Side-chain swaps in an antibody Fv against a Eubacteriales protein

The target was the putative bifunctional signaling protein/50S ribosomal protein L9 from Eubacteriales.

Target sequence, possibly a single domain: MTAAQAADELLSLKGVKASFVVFPSGENVQMSARSLGEVNVQVILEALGGGGNSTTAGGRVENTDVETVKSRLLEAIDAYFEK

Starting template, numbered sequentially along each chain: VH: EVKLHQSGAELVNPGASVKISCKAPGYFSTLRPIEWVKQRPGHGLEWIGEIFARVNLINYNEKFKDKATFTADTSSNTAYMQLSSLTSDDSAVYYCAKKSLRYWGQGTTVTVSS VL: DIELTQSPSSMYASLGERVTITCKASQDISKYLNWFQQKPGKSPKTLIYHATNLMDGVPSRFSGSGSGQDYSLIISSLEFEDMGIYYCLQRFKLPYTFGGGTKLELK

Folding the sequences together gives this model.
């Protein structure tokens, strides 16, 4: 397994009370997110085509890689915390 | 939108290194990256890579991984790209950009002398 | 890497003419495509993001369309200030890649 195919986790960031896991699945990438209580992870994952509820969300991005999804996810998290 | 400001033009010798700066006031508190792009005269645009300064994530285009090194100094709101082992192929205008290449710096011309 | 093929590579057009520039991707890029305009000696300026969304301050005569592998930039009525080089960029998959450019000149 190459580093690009390994499961990655976007750890809790300063001021972000949620966790995100991104891992490869064939030619696709799976996402999973859980809230620490205040962050609506459903809104964040919907930006990448996922879904769920406010504390637990998931999804799949097709025909891509982990590095691309991590980049998009970081930007979606940032957009969630913008005014 | 606050503008990106890049360091000035560089005339450098082959084999040397150069470090280009890109000031991005207020941007490094976000989870968004600074991206770097190369433009050679008559050769369109090439994406070099990106740095997410707040989380220390760097993605290089494989073509440039042995040429470019990204760093950032969040205290000065400045991103840097160092180009090493310069050759004539490195003579180009280099841009930094933000928000998915929606906003671009003014460009930095690097000329590698013969 | 995903290749973007722009057509035409250069063109002449008259003021008031409808201009269409195309960008074809080597695979489905799901509308992760931006359009840029660059004038001589200037930085690129983003016109369109995510295939169809006009950047603030870009004249309404510019529009984008397309899906899958096939995308277009349309100028409904060409104006003198629209001369320059137009580029497409895919952001579907790293590394992000640009089209080769389309030079637009006044006839």
């Amino acid at each position: 397994m190459t580093a690009a195919q390994a499961a990655d986790e976007l750890l809790s960031l300063k001021g972000v009370k949620a966790s995100f896991v991104v891992f490869p699945s064939g030619e696709n990438v799976q996402m999973s997110a859980r809230s620490l209580g205040e962050v609506n992870v459903q809104v964040i994952l919907e930006a990448l085509g996922g879904g769920g509820n406010s504390t637990t969300a998931g999804g799949r991005v097709e025909n891509t890689d982990v590095e691309t999804v991590k980049s998009r996810l970081l930007e979606a998290i940032d957009a969630y915390f913008e005014k | 939108e606050v503008k990106l400001h890049q360091s000035g033009a560089e005339l450098v010798n082959p084999g040397a290194s150069v470090k280009i700066s890109c000031k991005a006031p207020g941007y490094f508190s976000t989870l968004r990256p600074i991206e770097w792009v190369k433009q050679r005269p008559g050769h369109g645009l090439e994406w070099i890579g990106e740095i997410f300064a707040r989380v220390n994530l760097i993605n290089y285009n494989e073509k440039f991984k042995d040429k470019a090194t990204f760093t950032a100094d969040t205290s000065s709101n400045t991103a840097y790209m160092q180009l090493s082992s310069l050759t004539s192929d490195d003579s180009a205008v280099y841009y930094c950009a933000k928000k998915s290449l929606r906003y671009w710096g003014q460009g930095t011309t690097v000329t590698v002398s013969s | 890497d995903i290749e973007l093929t722009q057509s035409p590579s250069s063109m002449y057009a008259s003021l008031g003419e409808r201009v269409t520039i195309t960008c074809k991707a080597s695979q489905d890029i799901s509308k992760y495509l931006n359009w840029f305009q660059q004038k001589p000696g200037k930085s690129p300026k983003t016109l369109i993001y995510h295939a169809t969304n006009l950047m603030d301050g870009v004249p309404s005569r510019f529009s984008g369309s397309g899906s899958g592998q096939d995308y277009s930039l349309i100028i409904s009525s060409l104006e003198f200030e629209d001369m320059g080089i137009y580029y497409c960029l895919q952001r579907f998959k790293l590394p992000y890649t640009f089209g080769g450019g389309t030079k637009l000149e006044l006839k």

However plausible, the structures and binding effects described here were predicted, not measured.

(1) Heavy-chain S100G removed a serine that hydrogen-bonded to target Glu75. The predicted verdict was an equivalent binder, and the template was kept. Gly100 made no stable contact, and heavy-chain Arg54 lost its hydrogen bond to the target Lys14 backbone, suggesting that neither bond was essential.

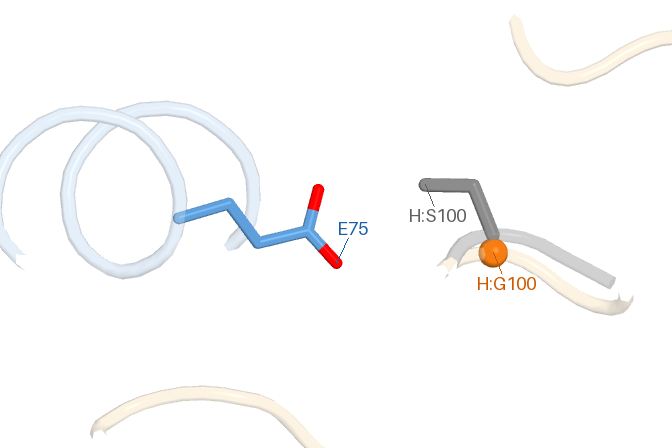
Heavy-chain S100G beside target Glu75, with the old side chain in gray, the new residue in orange and the target in blue. Dashes in these pictures mark polar contacts in a single prediction; some don't hold up in repeat predictions, and the text doesn't count them.

(2) Heavy-chain F52Q/K99Y was combined with light-chain Y32A. Phe52 had rested against target Ser71 and Leu74, Lys99 had grazed target Glu82, and Tyr32 had lain against target Arg72. Predicted binding got far worse. The candidate could not be placed reliably on the target; losing the aromatic packing was a plausible cause, but no swap was isolated.

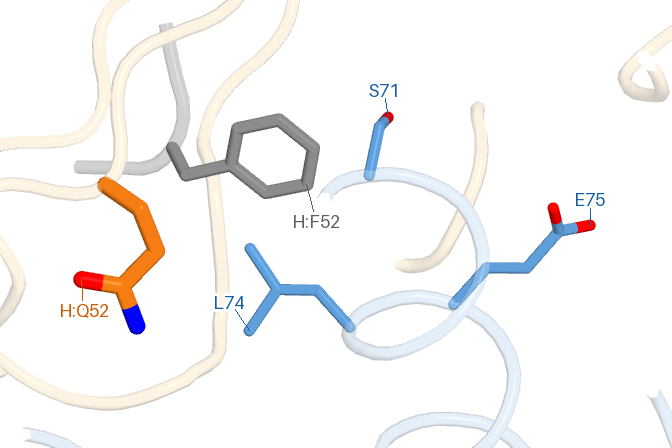
Heavy-chain F52Q with target Ser71, Leu74 and Glu75.

(3) Light-chain Y32F took the hydroxyl off the ring lying against target Arg72. Interaction was predicted to be disfavoured. Phe32 kept that packing, and heavy-chain Asn59 gained a hydrogen bond to target Ser71, so the contacts did not explain the decline.

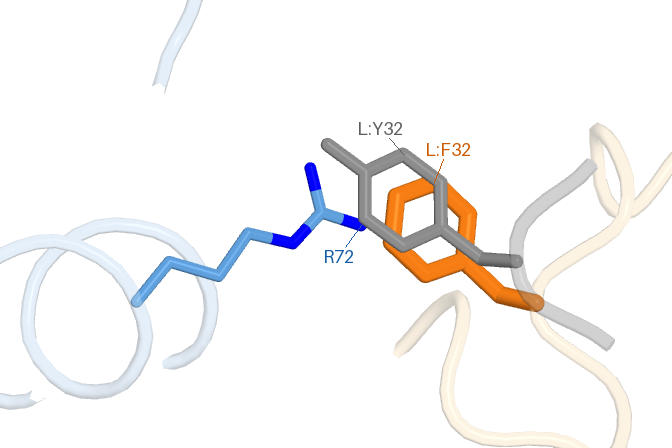
Light-chain Y32F with target Arg72.

(4) Heavy-chain S100T and light-chain Y32F altered the residues meeting target Glu75 and Arg72, respectively. The computed verdict was a severely impaired binder. No dependable binding mode emerged. Threonine's extra methyl may have compounded the cost of Y32F, although S100T was not examined alone.

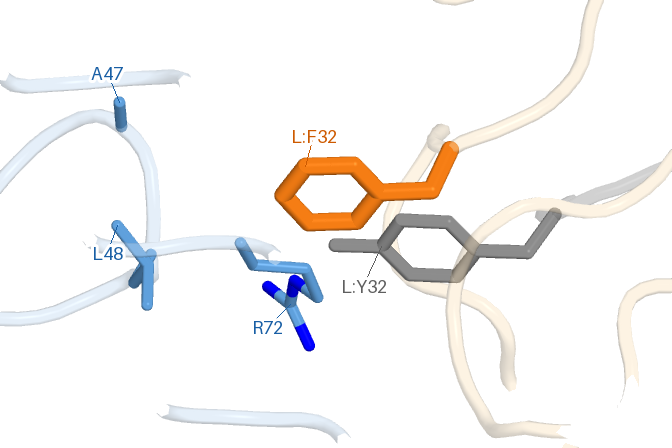
Light-chain Y32F with target Ala47, Leu48 and Arg72.

(5) Heavy-chain R54F replaced the arginine bonded to the target Lys14 backbone. Modelled binding became much worse, with no credible placement. Because that bond had disappeared harmlessly in candidate 1, the rigid ring or the lost charge seemed a likelier cause.

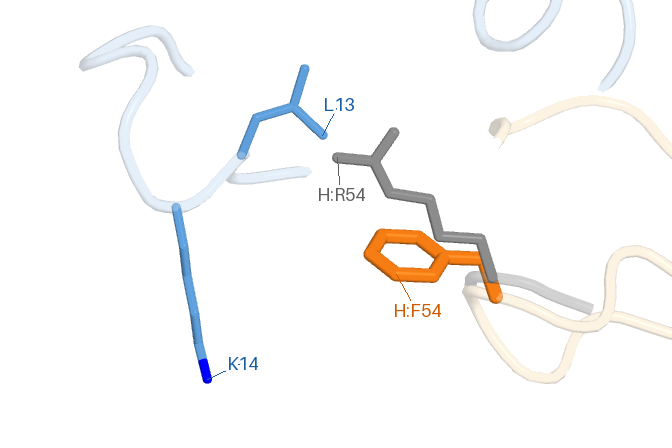
Heavy-chain R54F with target Leu13 and Lys14.

(6) Heavy-chain L57Y/S100G changed a leucine that only brushed target Lys70 and Leu74, and the serine bonded to target Glu75. Interaction was predicted to be favoured, and this candidate became the template. Tyr57 settled against both Lys70 and Leu74, while Gly100 had no lasting contact. Since S100G alone had been neutral, the gain probably came from the larger ring reaching these nonpolar side-chain surfaces.

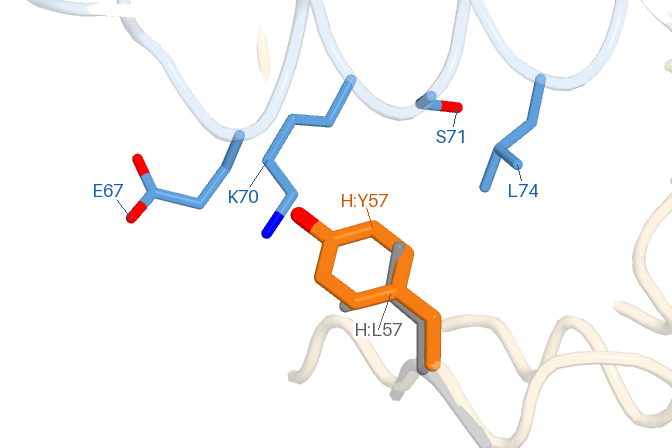
Heavy-chain L57Y with target Glu67, Lys70, Ser71 and Leu74.

(7) Light-chain F92Q replaced a phenylalanine whose backbone hydrogen-bonded to target Arg72. The predicted verdict was an improved binder, and the swap was carried forward. The Gln92 side chain bonded to target Arg72 and the backbone of target Glu62 and Asn63, while its main chain bonded to target Thr64 and Arg72. An amide apparently suited these exposed polar groups. Elsewhere, light-chain Tyr32 and heavy-chain Asn59 gained hydrogen bonds to target Arg72 and Ser71, respectively; heavy-chain Arg32 formed a salt bridge with target Glu82, and heavy-chain Val55 left target Leu13.

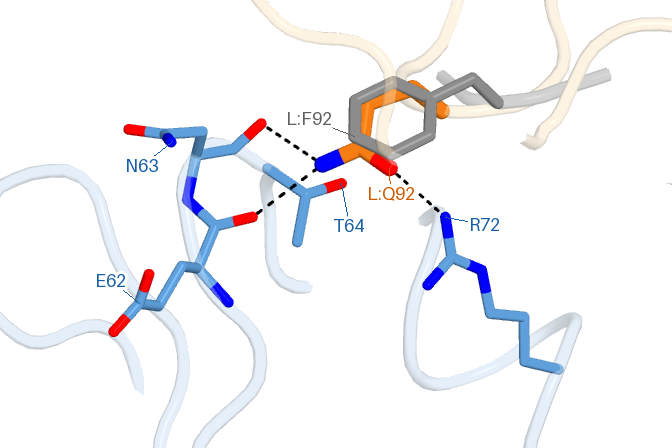
Light-chain F92Q with target Glu62, Asn63, Thr64 and Arg72.

(8) Light-chain Y32F was applied to a tyrosine that now both lay against target Arg72 and hydrogen-bonded to it. Interaction was computed to be strongly disfavoured. The hydroxyl may have helped position the arginine in this template, but no reliable complex was available to show it.

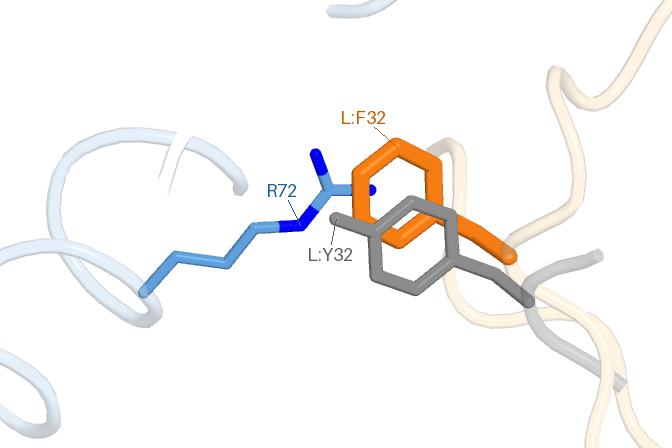
Light-chain Y32F beside target Arg72.

(9) Heavy-chain E50L accompanied light-chain R91D. Glu50 had hydrogen-bonded to target Ser71, and the Arg91 backbone to target Arg72. The modelled verdict was a greatly impaired binder, its position uncertain. Losing the Ser71 bond or reversing a charge facing an acidic helix could each have contributed.

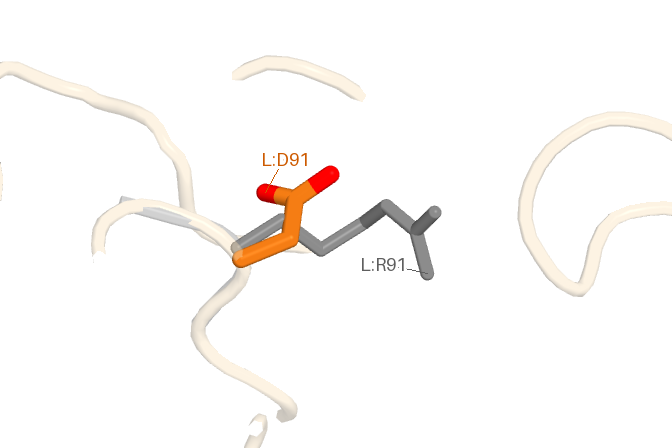
Light-chain R91D, with no target residue near enough to be drawn.

(10) Heavy-chain T30N/Y57F changed a threonine skimming target Asp78 and the tyrosine covering target Lys70 and Leu74. Predicted binding worsened sharply. Asn30 lay against Asp78 and Phe57 kept the ring's contacts, although light-chain Lys93 parted from target Asp65. These modest changes did not explain so large a decline, and neither swap could be singled out.

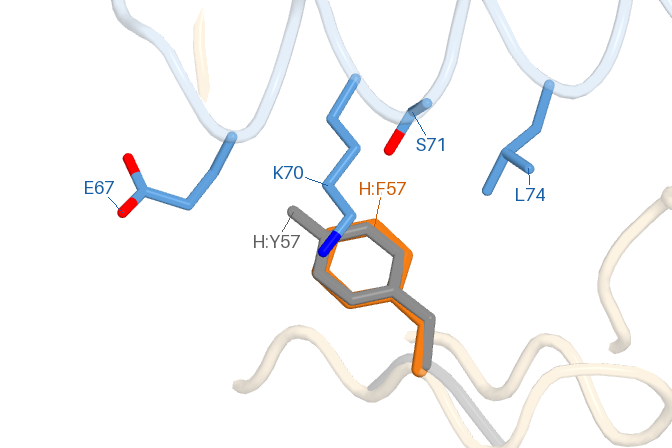
Heavy-chain Y57F with target Glu67, Lys70, Ser71 and Leu74.

(11) Heavy-chain L31V/E50R came next. Leu31 had nestled against target Leu13, Ile77 and Asp78, with its backbone bonded to the last, and Glu50 had bonded to target Ser71. Interaction was predicted to be heavily disfavoured, and no trustworthy arrangement emerged. Valine may have been too short for the hydrophobic patch, or arginine too bulky and positive near target Arg72.

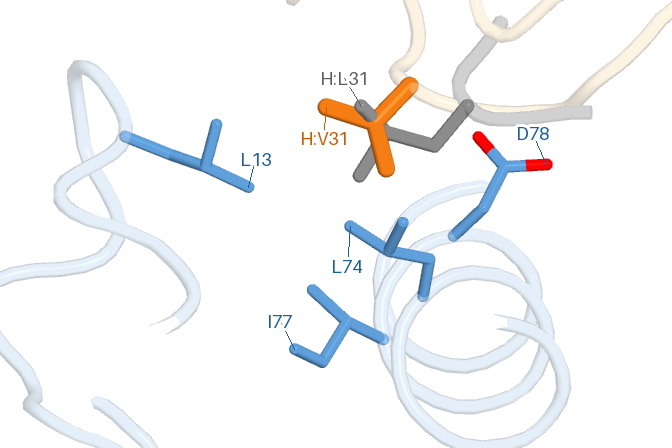
Heavy-chain L31V with target Leu13, Leu74, Ile77 and Asp78.

(12) Heavy-chain T30R was paired with light-chain L94N. Thr30 had scarcely reached target Asp78; Leu94 had rested on target Glu67 and Thr68, its backbone bonded to the latter. The computed verdict was an improved binder, which became the template. Arg30 lay against target Asp78 and formed salt bridges with it and Glu82, while the Asn94 backbone bonded to target Asp65 and Thr68. Charge pairing or a better polar fit could have helped. Among other shifts, heavy-chain Phe52 reached target Glu75, heavy-chain Asn59 traded target Ser71 for Glu67, and heavy-chain Leu31 left target Leu13.

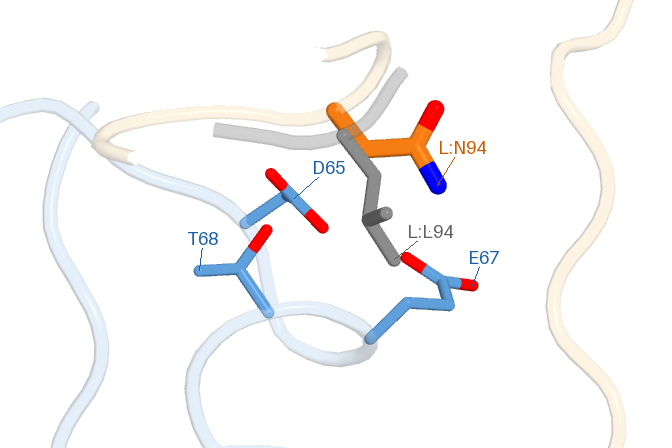
Light-chain L94N with target Asp65, Glu67 and Thr68.

(13) Light-chain Y32F again changed the tyrosine that lay against and bonded to target Arg72. Predicted binding stayed about where it was, and the template was retained. Phe32 kept only the packing. The hydroxyl's value thus appeared to depend on context, perhaps because the newly added contacts steadied the complex.

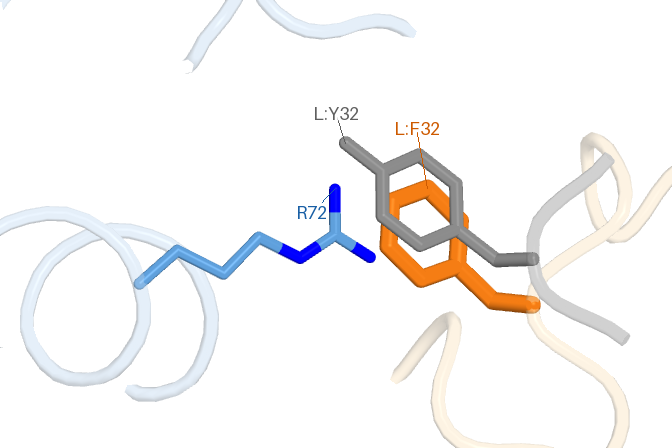
Light-chain Y32F next to target Arg72.

(14) Light-chain Q92Y replaced the glutamine bonded to target Glu62, Asn63, Thr64 and Arg72. Interaction was predicted to be essentially unaffected, leaving the template unchanged. Tyr92 lay across target Val61, Glu62, Thr64 and Arg72, keeping the Glu62 bond and its own backbone bonds. Packing plausibly offset the lost hydrogen bonds. Nearby, light-chain Tyr32 and Arg91 lost their bonds to target Arg72, and Arg91 formed a salt bridge with target Glu75.

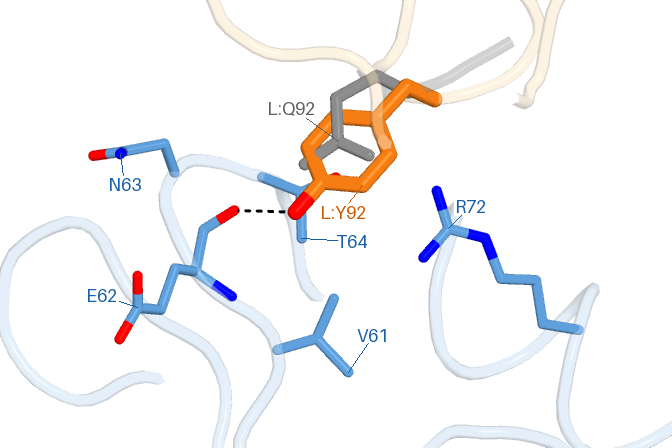
Light-chain Q92Y with target Val61, Glu62, Asn63, Thr64 and Arg72.

(15) Light-chain Y32K replaced the ring and hydroxyl that met target Arg72. The predicted verdict was a badly impaired binder, with no well-defined complex. Lysine presumably offered the arginine a repelling charge in place of a flat surface.

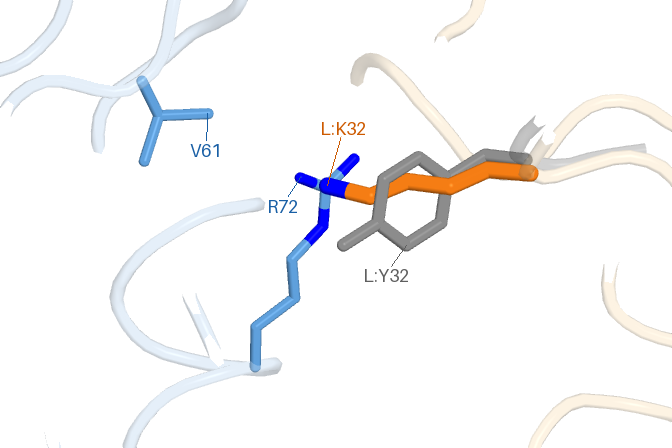
Light-chain Y32K laid onto the template's pose, with target Val61 and Arg72.

(16) Heavy-chain K99N joined light-chain Y32F/Q92F. Lys99 had lacked a stable contact, Tyr32 had engaged target Arg72, and Gln92 had bonded to target Glu62 through Thr64 and to Arg72. Modelled binding got better, and all three swaps were adopted. Asn99 made no lasting contact, Phe32 rested on target Arg72, and Phe92 covered target Val61 and Thr64, its backbone bonded to the latter. Heavy-chain Glu50 gained a salt bridge with target Arg72 and heavy-chain Leu31 regained target Leu13, although heavy-chain Glu35 approached the like-charged target Glu75. Packing and charge pairing may have outweighed the lost bonds, but no single swap could be credited.

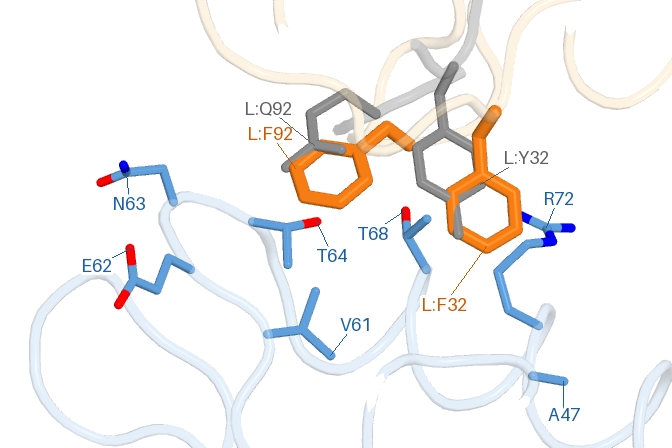
Light-chain Y32F/Q92F with target residues including Val61, Thr64 and Arg72.

Candidate 16 was the best overall, predicted to bind far better than the starting design. It carried heavy-chain T30R/L57Y/K99N/S100G and light-chain Y32F/L94N, with light-chain position 92 restored to phenylalanine.

Final sequence: VH: EVKLHQSGAELVNPGASVKISCKAPGYFSRLRPIEWVKQRPGHGLEWIGEIFARVNYINYNEKFKDKATFTADTSSNTAYMQLSSLTSDDSAVYYCAKNGLRYWGQGTTVTVSS VL: DIELTQSPSSMYASLGERVTITCKASQDISKFLNWFQQKPGKSPKTLIYHATNLMDGVPSRFSGSGSGQDYSLIISSLEFEDMGIYYCLQRFKNPYTFGGGTKLELK

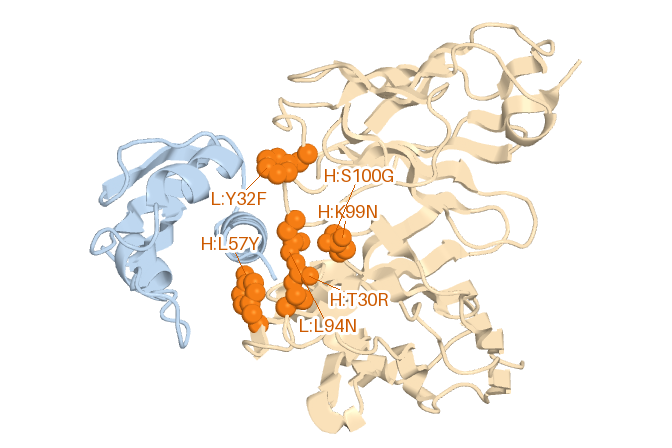
The whole final complex, with the target in pale blue, the binder in pale orange and side chains differing from the start as orange spheres.

Overall, the predictions favoured a binder matched to the target helix running from Glu67 past Asp78. On the heavy chain, this meant arginines at 30 and 32 facing target Asp78, Leu31 on the hydrophobic patch around target Ile77, aromatic Phe52 and Tyr57 over target Leu74, and acidic Glu50 engaging target Ser71 and Arg72. On the light chain, it meant an aromatic ring at 32 against target Arg72, Arg91 paired with target Glu75, and backbone hydrogen bonds from Asn94. Light-chain position 92 accepted an amide or a ring, depending on context.

The predictions argued against lysine at light-chain 32 and phenylalanine at heavy-chain 54, and tolerated loss of the light-chain Tyr32 hydroxyl only in the later template. Less certainly, because the swaps came in combinations, they disfavoured shortening heavy-chain Leu31, replacing heavy-chain Glu50, Phe52 or Tyr57, and reversing the charge of light-chain Arg91.